# Reading a Sticky, Charged Corner: A Nanobody Against a Sterol-Binding Protein

## The site and the starting design

How does a binder hold a surface that is oily in one place and charged in the next? The target is a sterol-binding protein from Nitrospirillum, and the site poses exactly that problem. A helix offers an aromatic ring and greasy side chains, a neighbouring strand carries charges of both signs, and the loop between them is rich in lysine. A good partner needs oily surface for the first, matching charge for the second, and a backbone that can pair with exposed backbone.

Target sequence: MVSVEDFIESVVGKLKTAIAAKPAPAKSLKIKIKDVGVVLANAATVEAQEGAADTVITVSRSDFENLASGKLNPQMAYLQGKIKIEGDPAAALQWLPFIQGKVS

The binder is a nanobody, a single antibody domain that makes most of its contacts through three loops, CDR1 to CDR3. Its residues are numbered sequentially along the chain.

Starting nanobody sequence: QVQLQESGGGLVQAGGSLRLSCAASGSNLDNYIFGWYRQAPGKEREQVAGILGSSLIYYADSVKGRFTISRDNDTVYLQMNSLKPEDTAVYYCAADYAFSSGEPGEFDYWGQGTQVTVSS

The two are predicted to dock like this:
């Protein structure tokens, strides 16, 4: 199993790459990955740290992996309770293509 | 904070239709995701449909095109058409607060269930 630190660094790296390809959504995002860590994305900045954000997604590691790989549809995941969203759900869901690397 | 009561189950011939109802009570029901789940004997419970408000809707692939979820005020419906023996299960209404940072996973509120039996 990939270490928690390596997993979080991979998430940060993928988001940075995606933001370089397409401007980030206007509302900031915090992703809380249960038992793993937190990723904070605000405009061009992505950091593995706690902080304030306009929207918050909370998800298990396995469901996050399925979302990122495209195996799990974001709207279905939300309506199934697999992701929890604080703030405007539409704003938070705009980040899903960035998490999936589908922003080119 | 939310109470749910299902009705409308019963015995029906394959190819037939049933309409399940879920009477919901509580405050701020517009802020809840409602779902219909089913559990057949010896199988895991599965979500067949979900709804938030009147327009954000999910269906499982196994029921898409045959089942329709809808909401009218405090009642959530599941219209089940073209029923198959495989649809035989206890059907549950469930609700979960839409804007919470709580634990991801199971919905918080559940009804008692209503039996649907489809005979061939």

Nothing here is measured in a laboratory: the structures are computed, and each effect is called from a structure prediction model's own rating of the interface.

In the starting model, the binder's Ile33, Leu56 and Tyr58 cover the target's helix around Tyr78 and Leu79. CDR3 runs along the target's strand and lysine loop, where the binder's Asp96 pairs with the target's Lys84 and its Glu103 with the target's Lys34. This is the first working design.

## The helix patch under CDR2 and CDR3

Trial 1 combines I51N and L56G, both in CDR2. Would one anticipate this variant to bind the target less well than the working design?

Result: Yes, much weaker binding is predicted, and the working design stays. Leu56 packs against the target's Gln75, Tyr78 and Leu79, while Ile51 only grazes Leu79. With the mutations, the model cannot place either residue reliably. Glycine has no side chain to cover the oily patch, which probably hurts, though the two changes are not separated.

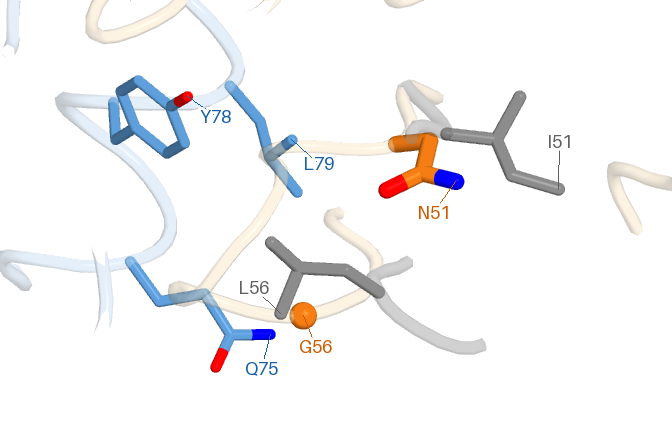
L56G and I51N laid onto the earlier design's pose, with the old side chains gray, the new ones orange and the target's Gln75, Tyr78 and Leu79 blue. Here and below, any dashes link polar atoms that lie close in one sampled model; a bond that most other predictions lack is treated as absent in the text.

Trial 2 brings L56V and I57V in CDR2 together with A98Y and S100Y in CDR3. After these mutations, does the binder hold the target more or less avidly?

Result: Less avidly, by prediction, so the working design is unchanged. Before, Ala98 makes a hydrogen bond through its backbone to the target's Tyr78, and Ser100 lightly touches Lys84, Ile85 and Glu86. Afterwards none of the four positions has a dependable placement. Two bulky tyrosines may crowd a stretch that previously held small residues, but the valines could contribute too.

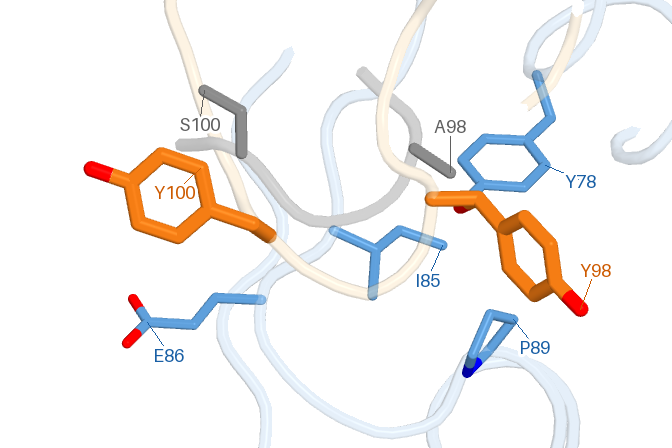
A98Y and S100Y beside the target's Tyr78, Ile85, Glu86 and Pro89.

Trial 3 pairs I57V in CDR2 with F99I in CDR3. Would this variant be preferred over the working design for engaging the target?

Result: No, the working design is predicted to bind better and is kept. Phe99 packs on the target's Pro89, whereas Ile57 has only slight contact with Gln75 and Leu79. Neither replacement is placed with confidence. Isoleucine is oily but lacks an aromatic ring, and losing that flat surface against proline is a likely cost.

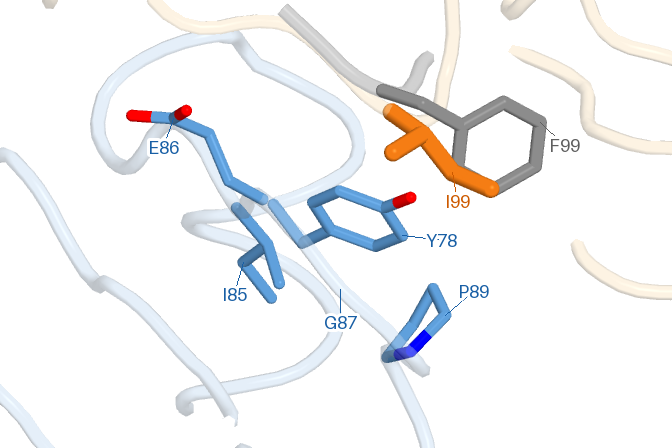
F99I near the target's Tyr78, Ile85, Glu86, Gly87 and Pro89.

## The strand edge facing CDR3

Trial 4 makes S100G and S101P, neighbours in CDR3. How do they change binding to the target?

Result: They are predicted to improve it, and both are carried forward. Ser101 gives up a hydrogen bond to the target's Glu86, but Pro101 still packs there. Gly100 gains a backbone-to-backbone hydrogen bond with Ile85, and the binder's Pro104 now also packs on Lys84. With no side chain to accommodate, glycine may pair with the strand more easily; the share owed to proline is unknown.

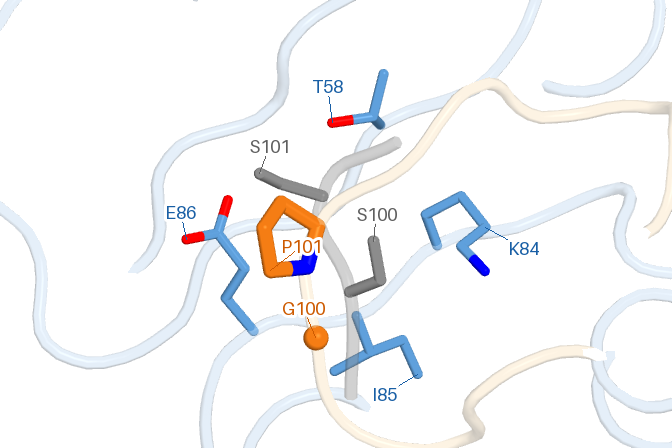
S100G and S101P facing the target's Thr58, Lys84, Ile85 and Glu86.

Trial 5 tests L56P in CDR2 and P104L in CDR3. Does this variant bind the target less or more avidly than the working design?

Result: Far less avidly, the model predicts, and neither mutation is kept. Leu56 packs on the target's Gln75 and Leu79, and Pro104 on Thr58, Val59 and Lys84. Both new residues lack a trustworthy placement. Leucine is larger than proline and may fit poorly at position 104, but the simultaneous loss of Leu56 leaves the blame undivided.

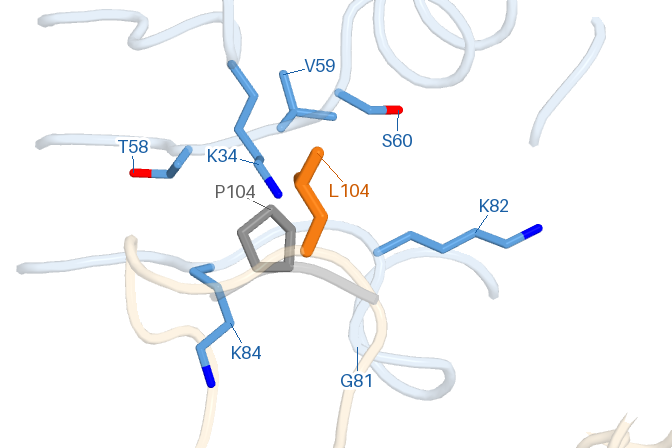
P104L laid onto the earlier design's pose, with the target's Lys34, Thr58, Val59, Ser60, Gly81, Lys82 and Lys84.

Trial 6 changes Y58H in CDR2 and F99V, G100S and F107L in CDR3. Would one anticipate weaker binding than the working design gives?

Result: Yes, much weaker binding is predicted; the working design stands. Tyr58 packs on the target's Met76, Leu79 and Gln80 and hydrogen-bonds to Gln80. Phe99 covers Pro89, Gly100 pairs with Ile85, and Phe107 packs on Gln80 and Gly81. None of the replacements is confidently placed. Three large aromatic side chains shrink at once, so lost contact surface is a reasonable suspect.

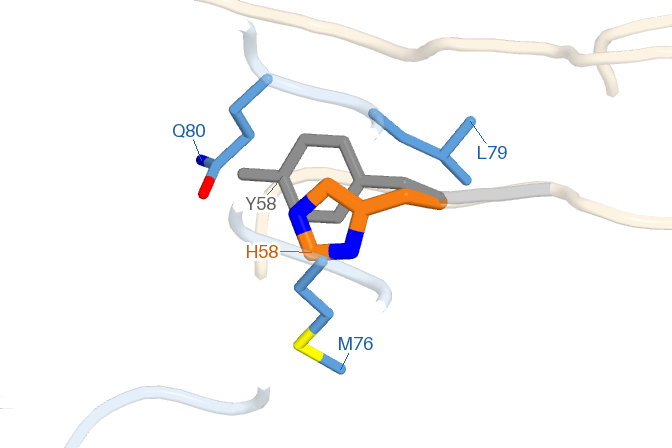
Y58H laid onto the earlier design's pose, with the target's Met76, Leu79 and Gln80.

Trial 7 makes F99Y and G100S in CDR3. After these mutations, is the target held more or less avidly?

Result: Less avidly, it is predicted, so Phe99 and Gly100 remain. Tyr99 still packs on the target's Pro89, as Phe99 did. Ser100, however, loses the backbone pairing with Ile85 and merely grazes Lys84 and Ile85. That lost hydrogen bond plausibly matters more than the change of ring.

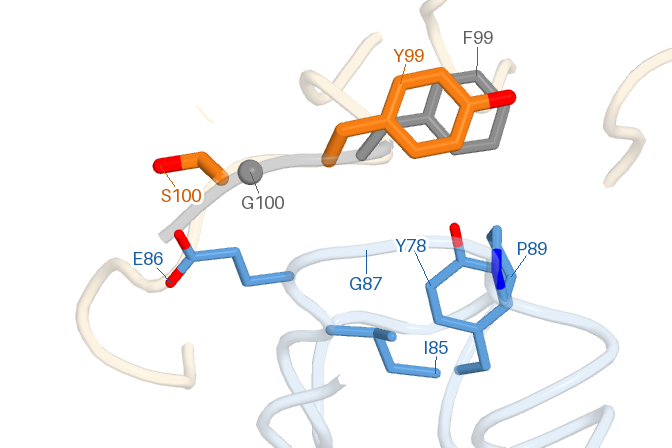
F99Y and G100S near the target's Tyr78, Ile85, Glu86, Gly87 and Pro89.

Trial 8 keeps the same serine but swaps the ring for an amide: F99N with G100S. Would this variant be the preferred partner for the target?

Result: No, the working design is predicted to bind better. This time Ser100 retains the backbone pairing with the target's Ile85, so that bond alone does not secure a good result. Asn99 hydrogen-bonds to the backbone of Gly87 but gives up Phe99's packing on Pro89. Trading an oily ring for a small polar group is the likelier weakness.

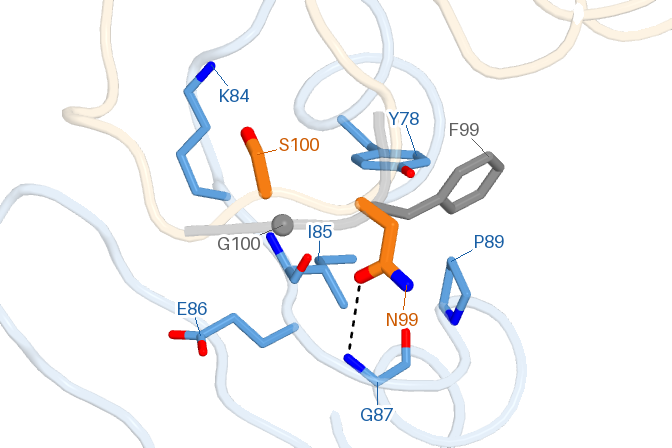
F99N and G100S near the target's Tyr78, Lys84, Ile85, Glu86, Gly87 and Pro89.

## The lysine loop and its neighbours

Trial 9 makes four CDR3 mutations: A98P, F99Y, P104V and G105N. Briefly, what do they do to binding?

Result: They are predicted to strengthen it, and all four join the working design. Pro98 packs on the target's Tyr78 and exchanges its old backbone bond there for one with Ile85. Tyr99 touches Tyr78 as well as Pro89. Val104 spreads over Thr58, Val59, Lys82, Ile83 and Lys84. Asn105 keeps the backbone pairing with Gly81, adds a hydrogen bond to Asp63 and packs on Lys82. Elsewhere, the binder's Asp108 gains a salt bridge with Lys84, while Tyr58 loses its hydrogen bond to Gln80. The polar side chain that glycine lacked probably helps at 105, but no mutation is isolated.

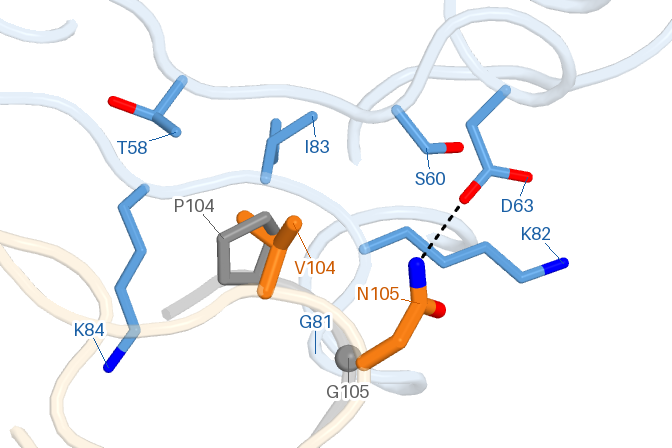
P104V and G105N among the target's Thr58, Ser60, Asp63, Gly81, Lys82, Ile83 and Lys84.

Trial 10 joins I33V in CDR1 to D96N at the start of CDR3. Does this variant bind the target less or more avidly than the working design?

Result: More avidly, according to the prediction, and both mutations are carried forward. Val33 keeps its packing on the target's Leu79 but loses Tyr78. Asn96 replaces a salt bridge to Lys84 with a hydrogen bond. On paper these are losses, so the contacts do not explain the gain. Perhaps the charge at 96 is dispensable because Asp108 also pairs with Lys84.

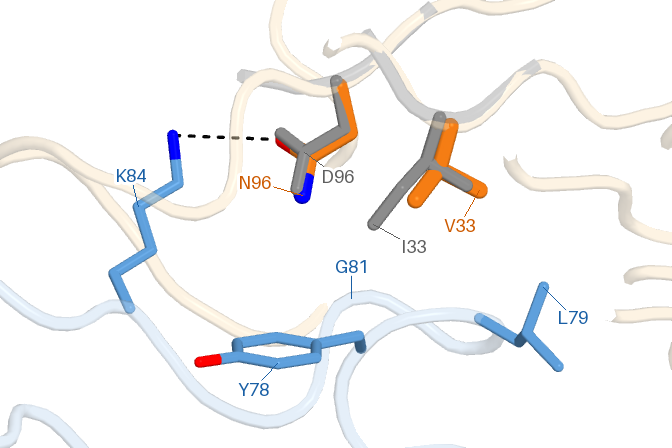
I33V and D96N near the target's Tyr78, Leu79, Gly81 and Lys84.

Trial 11 combines I51L and L52W in CDR2 with Y97F and D108Q in CDR3. Should weaker binding than the working design's be anticipated?

Result: Yes, far weaker binding is predicted, and nothing is carried forward. Ile51 and Leu52 only brush the target's Leu79. Tyr97 bonds to Lys84 through its backbone, and Asp108 forms a salt bridge with the same lysine. No replacement gets a reliable placement. Glutamine is neutral and cannot restore that salt bridge, one probable cost among four changes.

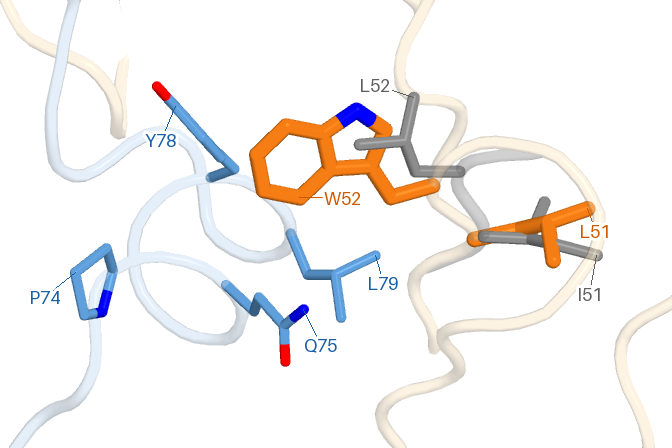
L52W and I51L laid onto the earlier design's pose, with the target's Pro74, Gln75, Tyr78 and Leu79.

Trial 12 makes L56S in CDR2 and G100Q, N105Y and F107T in CDR3. Does the binder now grip the target more or less avidly?

Result: Much less avidly, by prediction; the working design is retained. The old residues cover the target's Gln75 and Leu79 (Leu56), pair with Ile85 (Gly100), engage Asp63, Gly81 and Lys82 (Asn105), and pack on Gln80 and Gly81 (Phe107). None of the new ones is confidently positioned. Serine and threonine offer less oily surface than leucine and phenylalanine, which may account for part of the loss.

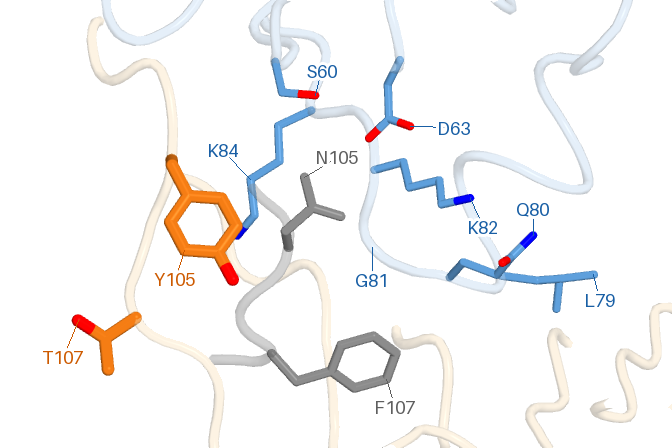
N105Y and F107T laid onto the earlier design's pose, with the target's Ser60, Asp63, Leu79, Gln80, Gly81, Lys82 and Lys84.

Trial 13 stays within CDR3: V104I, N105S, F107Y and D108N. Would this gentler-looking set be preferred for engaging the target?

Result: No, the working design is predicted to bind far better. Val104 and Asn105 span the target's lysine loop, Phe107 packs on Gln80 and Gly81, and Asp108 pairs with Lys84. All four positions lose their dependable placement. Asparagine nearly matches aspartate in size but has no charge for the lysine, a likely contributor that this trial cannot single out.

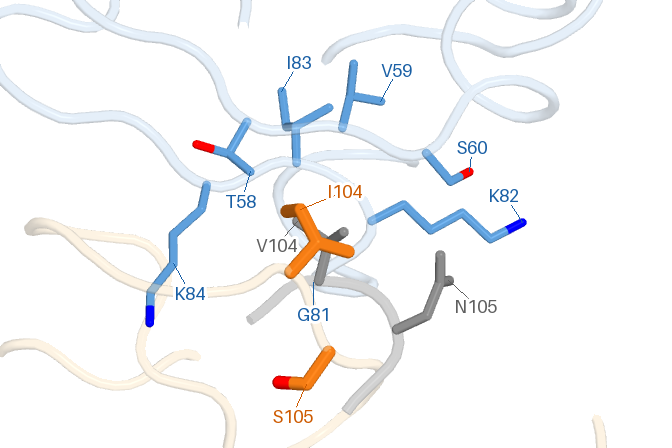
V104I and N105S near the target's Thr58, Val59, Ser60, Gly81, Lys82, Ile83 and Lys84.

## Along the CDR3 contact and back to CDR2

Trial 14 makes Y97D and N105G in CDR3. How, in short, do they change binding to the target?

Result: They are predicted to erode it severely, so both are dropped. Asp97 loses the backbone bond to the target's Lys84. Gly105 keeps its backbone pairing with Gly81 but, having no side chain, cannot hold Asp63 or pack on Lys82. Nearby, Gly100 loses Ile85, Pro101 trades packing on Glu86 for a backbone bond to Lys84, and Glu103 loses its salt bridge with Lys34.

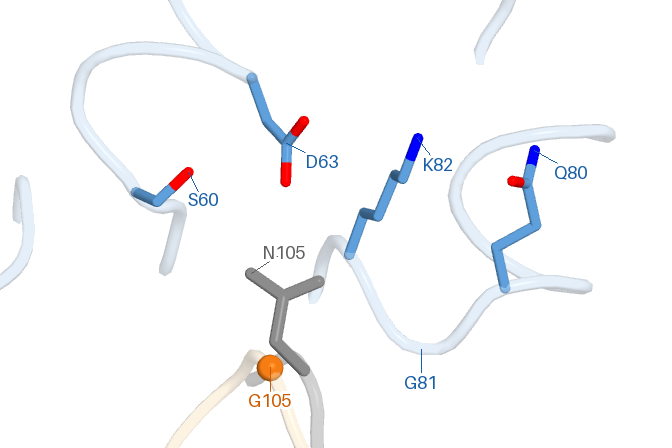
N105G near the target's Ser60, Asp63, Gln80, Gly81 and Lys82.

Trial 15 tests Y99F and V104L, again in CDR3. Is the target bound less or more avidly than by the working design?

Result: Far less avidly, the prediction says, and Tyr99 and Val104 stay. Phe99 still packs on the target's Tyr78 and Pro89. Leu104 reaches Lys34 and Ser60 but leaves Lys82 and Lys84. Meanwhile Asn105 loses both its bond to Asp63 and its packing on Lys82, and Pro98 loses Tyr78. The larger leucine may be disturbing its neighbour.

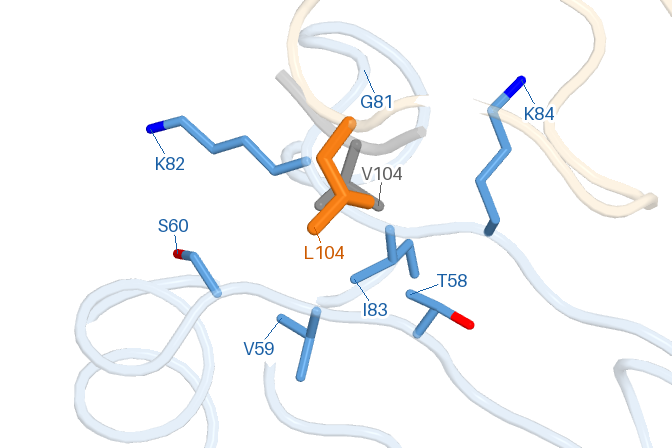
V104L near the target's Thr58, Val59, Ser60, Gly81, Lys82, Ile83 and Lys84.

Trial 16 places N105I beside F107Y. Would one anticipate this variant to bind less well?

Result: Yes, much less well by prediction, and the working design holds. Asn105 bonds to the target's Asp63, pairs with Gly81 and packs on Lys82; Phe107 packs on Gln80 and Gly81. Neither new residue is placed reliably. Isoleucine's side chain cannot hydrogen-bond to Asp63, a probable part of the loss.

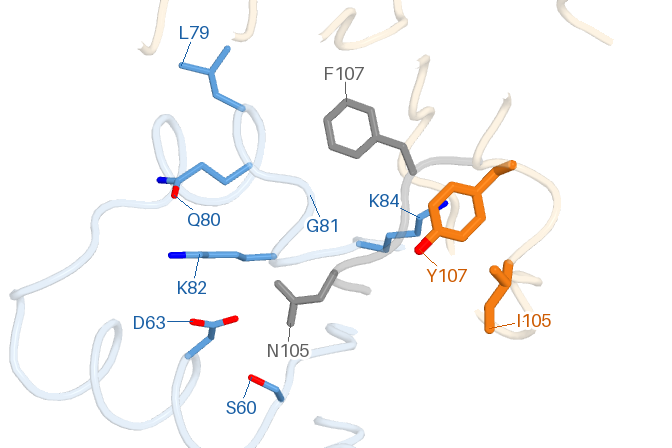
N105I and F107Y laid onto the earlier design's pose, with the target's Ser60, Asp63, Leu79, Gln80, Gly81, Lys82 and Lys84.

Trial 17 combines G50W at the CDR2 end with P101G in CDR3. After these mutations, is binding more or less avid?

Result: Far less avid, it is predicted; both are rejected. Gly50 lies against the target's Leu79 with minimal contact, and Pro101 packs on Glu86. Confidence in both placements disappears. Tryptophan is the largest side chain and may not fit where glycine sat, though losing proline could also matter.

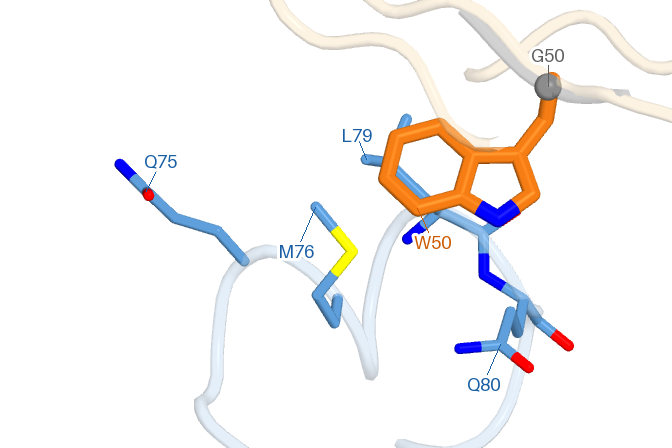
G50W laid onto the earlier design's pose, with the target's Gln75, Met76, Leu79 and Gln80.

Trial 18 makes two small changes, L52V in CDR2 and V104I in CDR3. Would the variant be preferred over the working design?

Result: No, the working design is predicted to bind far better. Val52 packs more firmly on the target's Leu79, and Ile104 keeps all of Val104's contacts while adding Lys34 and Ser60. Yet Asn105 loses Asp63 and Lys82, just as it does beside Leu104. The extra bulk at 104 may again cost more than it brings.

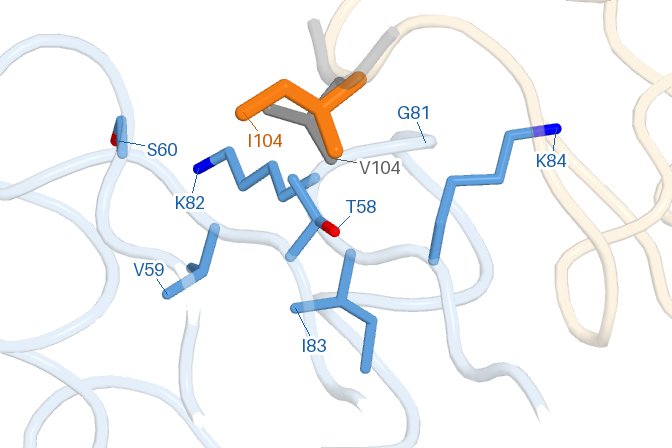
V104I near the target's Thr58, Val59, Ser60, Gly81, Lys82, Ile83 and Lys84.

Trial 19 pairs Y58N in CDR2 with E103Y in CDR3. What happens to binding?

Result: It is predicted to weaken greatly, and neither mutation is adopted. Tyr58 packs on the target's Met76, Leu79 and Gln80, and Glu103 forms a salt bridge with Lys34. Both replacements lack a credible placement. Tyrosine carries no negative charge to answer the lysine, which probably hurts alongside the loss of the ring at 58.

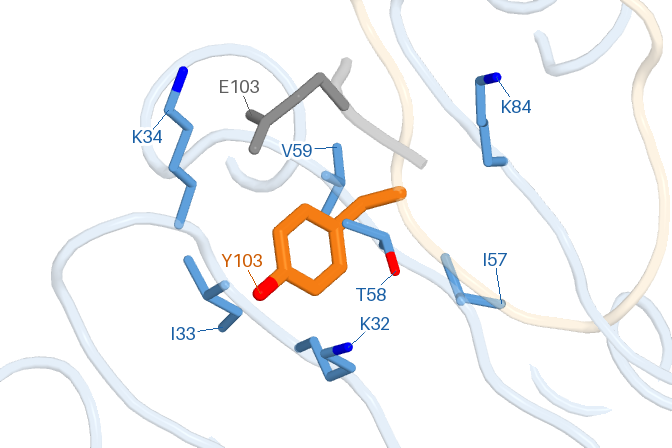
E103Y laid onto the earlier design's pose, with the target's Lys32, Ile33, Lys34, Ile57, Thr58, Val59 and Lys84.

The overall best is the working design reached in trial 10. It carries I33V, D96N, A98P, F99Y, S100G, S101P, P104V and G105N, and is predicted to bind far better than the starting nanobody.

Final nanobody sequence: QVQLQESGGGLVQAGGSLRLSCAASGSNLDNYVFGWYRQAPGKEREQVAGILGSSLIYYADSVKGRFTISRDNDTVYLQMNSLKPEDTAVYYCAANYPYGPGEVNEFDYWGQGTQVTVSS

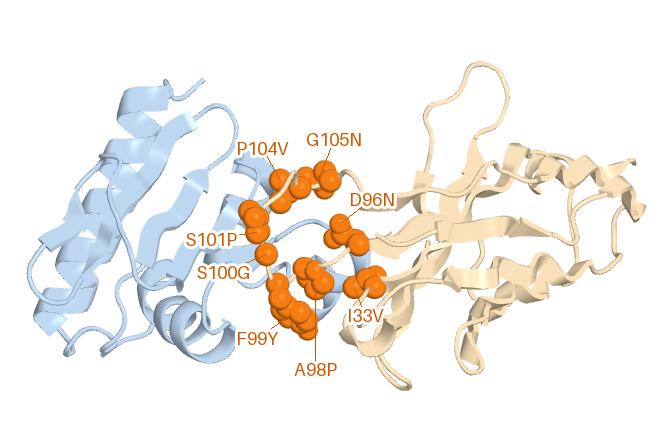
The whole final complex, target pale blue and binder pale orange, with the side chains that differ from the start as orange spheres.

## What this target wants from a binder

The predictions favor an oily cover over the target's helix. Leu56 and Tyr58 supply it from CDR2, and every replacement tried at either position accompanies a loss, though always in company. Phe107 follows the same pattern: even tyrosine does not help there. At 99, an aromatic ring looks best. Tyrosine features in a winning set, while aliphatic or amide replacements do not.

Along the target's strand, they favor a compact CDR3. Gly100 suits backbone pairing with Ile85, and larger residues at 100 appear only in losing sets. Pro98 and Pro101 belong to improved designs, although their separate value is untested.

At the lysine loop, size and polarity both seem to count. Val104 is favored over leucine and isoleucine, whose added contacts coincide with the loss of Asn105's hold on Asp63 and Lys82. Asn105 itself outperforms the glycine, serine, tyrosine and isoleucine variants, again with other changes present.

For charge, the predictions favor keeping Glu103 opposite Lys34 and Asp108 opposite Lys84. Asn96 is acceptable while Asp108 remains. What to avoid, then, is bulk beside the strand and loop, polar or shrunken side chains over the helix, and neutral stand-ins for those two acids. Since most mutations were tried in groups, these are leanings to test one at a time, not settled rules.